A minibinder against a Lachnospiraceae PqqD family protein

A leucine on an exposed strand stood out in this site, offering a binder both a backbone to pair with and a hydrophobic side chain to cover. It belonged to the target, a PqqD family protein from Lachnospiraceae. All structures and binding effects described here were computed rather than measured.

Target sequence: MRLKKEFMIREVAGQDVIVATGKEAMKYNGLLTVSPVGRFLLENYQNTQGIAELIQMVLDEFEVDRETAEKDTVGFTNTMLEHGFIEMDDPEKGW

Starting binder: SNSTTVRRRVRLSDGRLVRVEVIRPDLGAAPGDIVQVLEEEEGEGEESEEERRERLLRDLVRVARRIRRELQ

The two are predicted to dock like this:
Amino acid sequence: MRLKKEFMIREVAGQDVIVATGKEAMKYNGLLTVSPVGRFLLENYQNTQGIAELIQMVLDEFEVDRETAEKDTVGFTNTMLEHGFIEMDDPEKGW
Amino acid sequence: SNSTTVRRRVRLSDGRLVRVEVIRPDLGAAPGDIVQVLEEEEGEGEESEEERRERLLRDLVRVARRIRRELQ
């Protein structure tokens, strides 16, 4: 699981965002605002081998219960896939 | 997914009126808004594309914050 090459995380006006990079920036006029949890997930998709490991990292980093960490991690990941911000490294493993 | 979509016409800092779409997924403690420009008029002559884009991104962050407050 990784942020697509067409995007990057940066800070704009005090807000963490995903924006298009390079020549795609000339075509895409939009952004995604991300929370501290959302930024943490994006920074750690490449440091994990599955959703269960990433959920545990959220539990270790933030003061949230397991149910919330599971819902937010799965929900955020599905939203990022649906809108085309992230992609699987290995679709057969689902990660 | 349970998301809220809002479409607004907003005035940017340079005076342009643009149509934006704000999608707010239901993410609990990890909230975020997808903000996209749906229609945009061709820009000004002297400003570079990079400068115009940087200002647009700042304007879109402001729009997202305003709409988030309105939905609370």

The binder's third strand paired with target Asn29, Leu31 and Thr33. The preceding loop lay against the target's helices, and the binder's helix reached across Leu31 toward target Val12. Each mutant carried binder edits and was compared with its parent, the incumbent, meaning the best design so far.

Aspartate in place of Glu40, on the third strand, left predicted binding about the same. The shorter acid kept the hydrogen bond to target Asn29, and the starting design remained the incumbent.

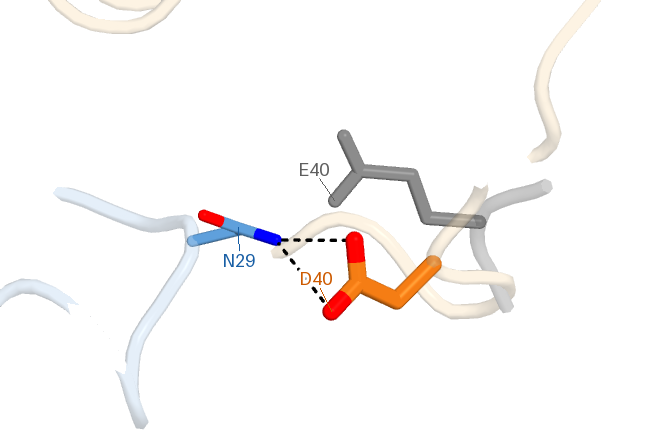
Aspartate in place of Glu40 near target Asn29, with the old side chain gray, the new one orange and the target blue. Only one of the repeated predictions is pictured each time, with dashes for its possible hydrogen bonds; the text follows the consensus of the predictions, so the two can differ.

Alanine in place of Ser1, aspartate in place of loop Ala29 and glutamate in place of helix Arg53 were together predicted to destabilize the complex. The terminal residue had scarcely been involved, but position 29 lost its backbone hydrogen bond to target Asp72, and position 53 its bonds to the backbone of target Ala20 and Ala25. An acid near Asp72 may also have been repelled.

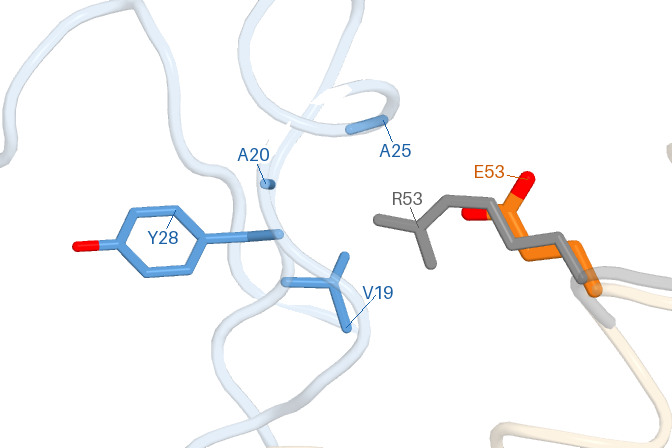
Glutamate in place of Arg53, with target Ala20 and Ala25.

With isoleucine in place of Ala29, glycine in place of third-strand Glu39 and tyrosine in place of Arg53, the modelled interaction got stronger. Ile29 kept the backbone bond to target Asp72 and nestled against target Val37 and Val64. Tyr53 rested on target Ala25, while position 39 stayed clear of the interface. Burial against the valines plausibly helped, though no edit was isolated. All three were carried forward.

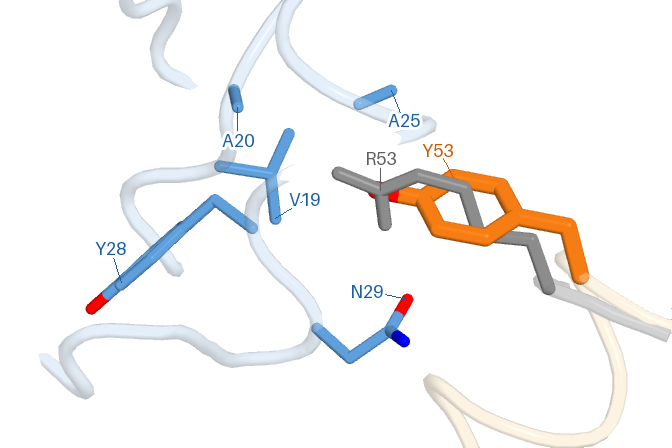
Tyrosine in place of Arg53, with target Ala20, Ala25 and Tyr28.

Phenylalanine in place of Tyr53 made little difference to predicted binding. Either ring leaned on target Ala25, suggesting a dispensable hydroxyl. Tyrosine stayed.

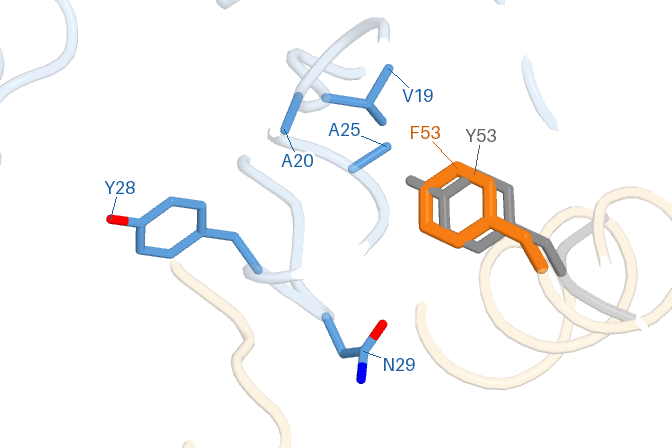
Phenylalanine in place of Tyr53, with target Ala20 and Ala25.

Tyrosine in place of Gln36, on the third strand, was predicted to bind about as tightly and was not kept. It traded contact with target Tyr28 for a hydrogen bond to target His83.

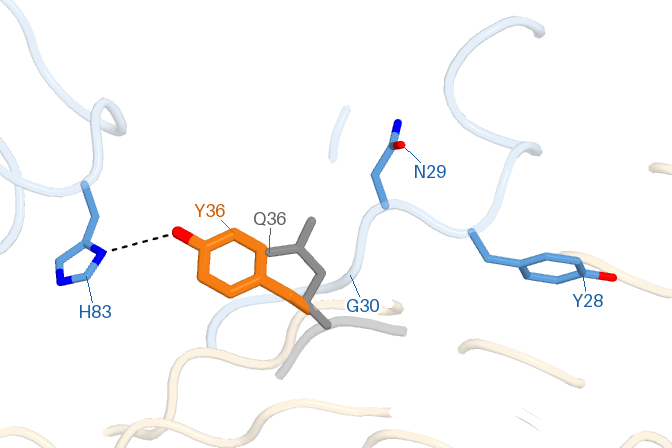
Tyrosine in place of Gln36, with target Tyr28 and His83.

The mutant with isoleucine in place of Ala30, glycine in place of Pro31 and arginine in place of Gln36 was expected to be a far weaker binder. In the loop, Ile30 added contacts with target Ser35 and Asp72, but Gly31 lost the backbone pairing with Ser35, and binder Ile29 left target Val37. Arg36 only grazed the target. Extra bulk beside a flexible glycine may have unseated the loop.

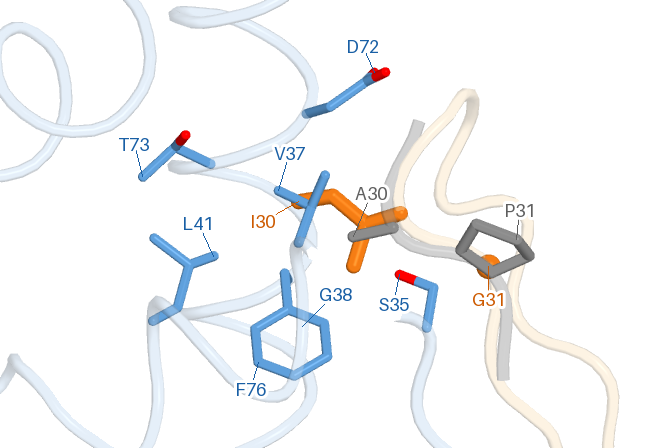
Isoleucine in place of Ala30 and glycine in place of Pro31, with target Ser35, Val37 and Phe76.

Valine in place of Glu40 was predicted to stabilize the complex, and this mutant became the incumbent. Neither residue made lasting contact with the target, so the contacts did not explain the gain. Valine's preference for strands may have steadied the binder.

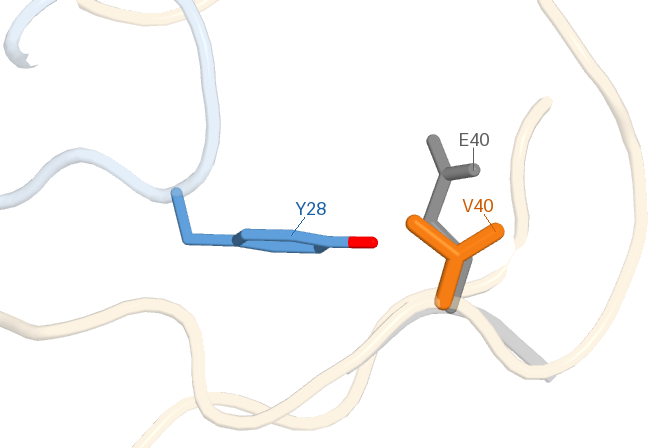
Valine in place of Glu40, with target Tyr28.

Isoleucine in place of Val18, on the second strand, left the modelled interaction essentially unchanged. Both lay away from the target, and the incumbent stood.

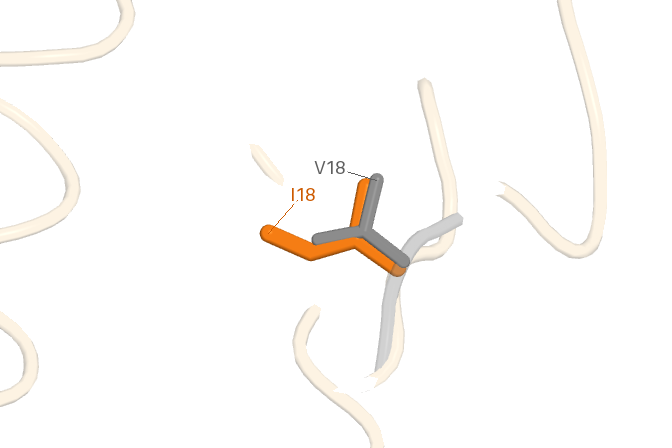
Isoleucine in place of Val18, with no target residue nearby.

The next mutant altered the helix, with isoleucine in place of Glu50, serine in place of Tyr53, isoleucine in place of Leu60 and leucine in place of Ala64. Predicted binding was much weaker. Ser53 gave up the tyrosine's contact with target Ala25 and its hydrogen bond to target Ala20. Ile60 largely withdrew from target Gly30 and Leu31, and binder Val37 lost its pairing with target Asn29. Position 50 remained unengaged, and Leu64's new contact with target Thr33 apparently could not compensate.

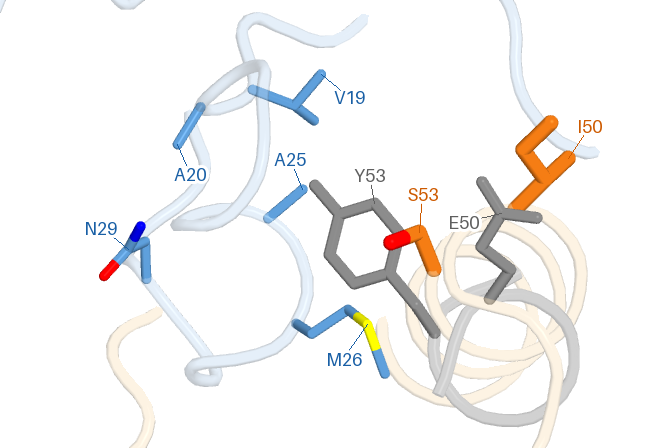
Serine in place of Tyr53 and isoleucine in place of Glu50, with target Ala20, Ala25 and Met26.

Asparagine in place of Pro25, isoleucine in place of Leu27, lysine in place of Ile29 and proline in place of Glu54 gave similar predicted binding and were not kept. In the loop, Asn25 and Ile27 still met target Thr79, while Lys29 kept target Val64, lost Val37 and gained a backbone bond to Ser35. In the helix, Pro54 removed the salt bridge to target Arg10. Gains and losses may have cancelled.

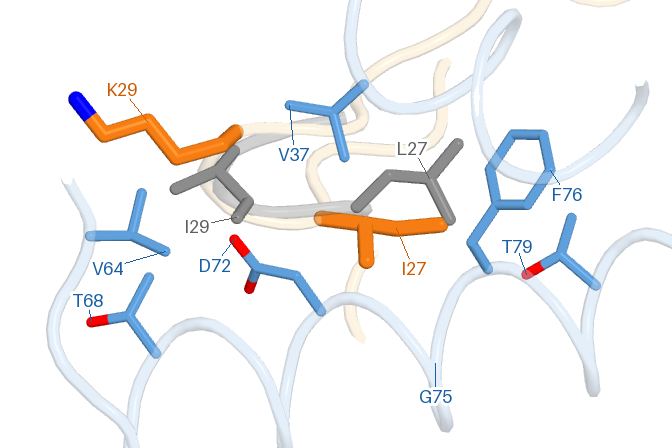
Lysine in place of Ile29 and isoleucine in place of Leu27, with target Val64, Asp72 and Phe76.

A mutant with glutamate in place of Arg9, isoleucine in place of Val18, phenylalanine in place of Arg24 and aspartate in place of Pro31 was predicted to bind more tightly. The first three sat on the first two strands, off the interface, and Asp31 preserved the pairing with target Ser35. Binder Leu27 gained target Gly75, and binder Ile29 gained target Thr68 and a backbone bond to Ser35. The loop may have settled better, though the cause was not isolated. All four edits entered the incumbent.

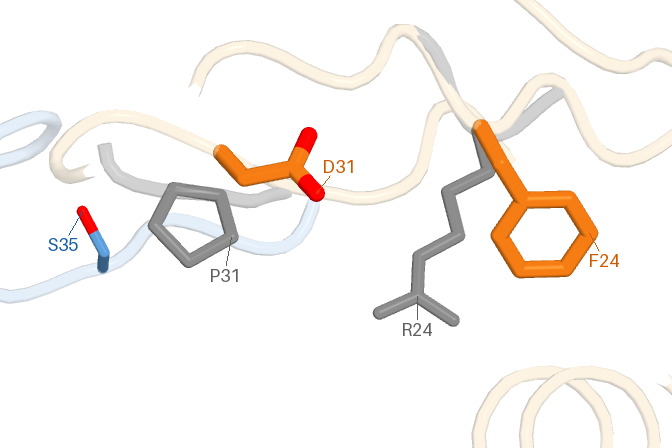
Aspartate in place of Pro31 and phenylalanine in place of Arg24, with target Ser35.

With tryptophan in place of Asp31, the modelled interaction got weaker. The backbone pairing survived, and the ring spread over target Gln15, Thr33, Val34 and Ser35. These added contacts did not explain the loss, although covering polar groups can carry a cost.

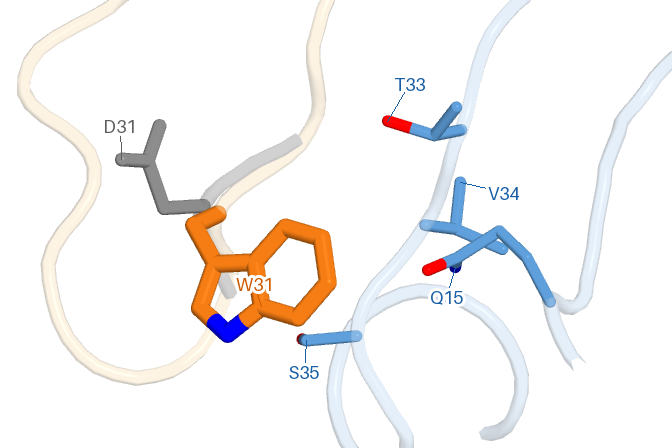
Tryptophan in place of Asp31, with target Gln15, Thr33 and Ser35.

Alanine in place of Gly32, lysine in place of Ile34, arginine in place of Glu49 and phenylalanine in place of Tyr53 were predicted to destabilize the complex greatly. On the third strand, Ala32 reached target Leu32, while Lys34 hydrogen-bonded to target His83 but lost Phe85. On the helix, Arg49 left target Met26, and Phe53 only brushed target Ala25. Since Phe53 alone had been neutral, the other edits were likelier causes, perhaps especially a charge in the hydrophobic seat of Ile34.

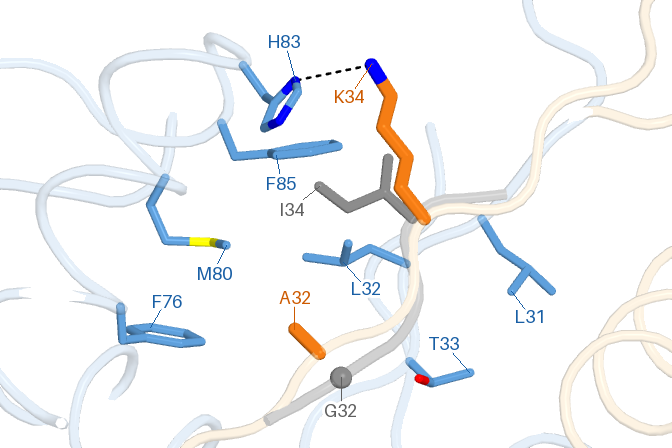
Lysine in place of Ile34 and alanine in place of Gly32, with target Leu32, His83 and Phe85.

Phenylalanine in place of Tyr53, alone on this incumbent, left predicted binding about level. The ring slipped from target Ala25 and skimmed target Arg10, so its exact placement seemed forgiving. Tyrosine was retained.

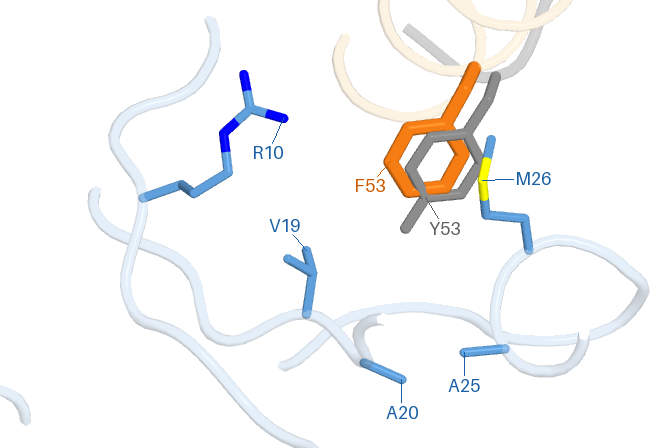
Phenylalanine in place of Tyr53, with target Arg10 and Ala25.

Asparagine in place of Glu54, phenylalanine in place of Leu57 and tyrosine in place of Arg65, all on the helix, were expected to make a weaker binder. The salt bridge to target Arg10 became a hydrogen bond, Phe57 added target Leu31, and Tyr65 exchanged a bond to the backbone of target Ala13 for one to target Gln15. Lost charge pairing or crowding could have been responsible.

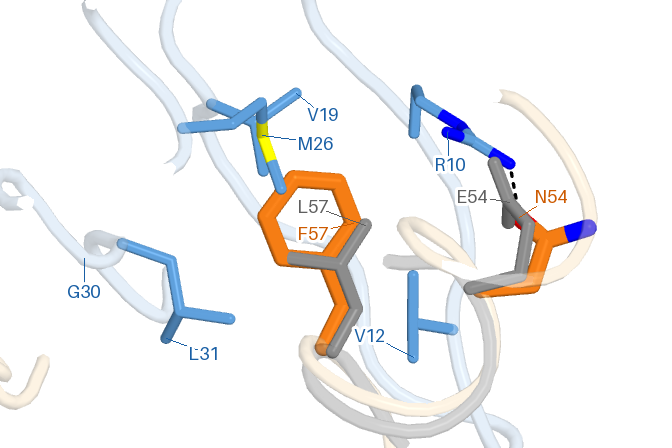
Phenylalanine in place of Leu57 and asparagine in place of Glu54, with target Arg10, Val19 and Leu31.

For glycine in place of Ile29, phenylalanine in place of Gly32 and arginine in place of Gln36, predicted binding was far weaker. Gly29 kept its backbone bonds but had no side chain to offer target Val37, Val64 and Thr68. Phe32 lodged among target Leu32, Phe76, Thr79 and Met80, while binder Pro25 and Leu27 lost Thr79. Arg36 bonded to target His83. The new contacts apparently did not make up for a loosened loop.

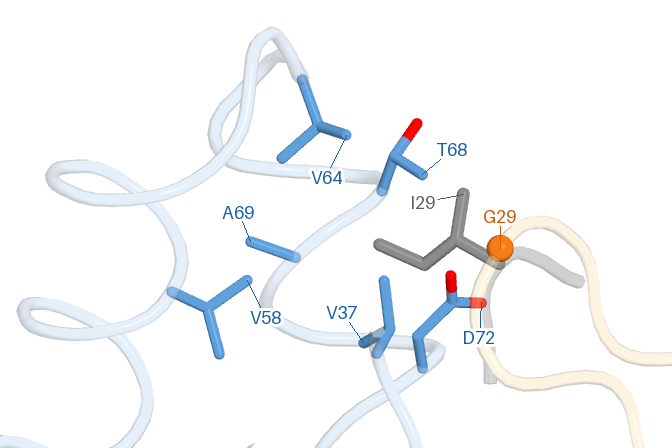
Glycine in place of Ile29, with target Val37, Val64 and Thr68.

The best design was the incumbent carrying Glu9, Ile18, Phe24, Ile29, Asp31, Gly39, Val40 and Tyr53. It was predicted to bind far more tightly than the start, with a confidently modelled interface.

Final binder: SNSTTVRREVRLSDGRLIRVEVIFPDLGIADGDIVQVLGVEEGEGEESEEERYERLLRDLVRVARRIRRELQ

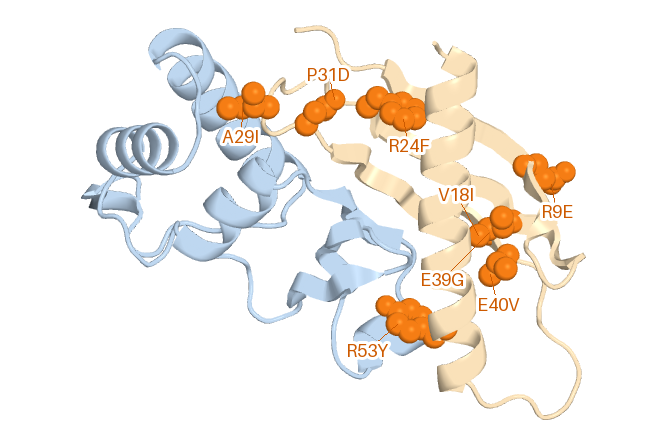
The final complex, with the target pale blue, the binder pale orange and side chains that differ from the start as orange spheres.

The predictions favored a binder whose backbone at positions 31, 33, 35 and 37 paired with target Ser35, Thr33, Leu31 and Asn29, with hydrophobic side chains on either flank. On one flank, binder Leu27 and a small Ala30 covered target Phe76, binder Ile29 reached target Val37 and Val64, and binder Ile34 met target His83 and Phe85. On the other, binder Leu57, Leu60 and Val61 covered target Val12, Val19 and Leu31. Either tyrosine or phenylalanine served at position 53, while binder Glu54 and Arg65 supplied polar links to target Arg10 and Ala13. Valine at position 40 was favored even without direct contact.

The predictions disfavored tryptophan at position 31. Less certainly, because these edits came in groups, they disfavored aspartate or glycine at 29, bulk at 30 beside glycine at 31, larger residues at 32, lysine at 34, arginine at 36, and serine or glutamate at 53. Added contacts alone were no guarantee of stronger predicted binding.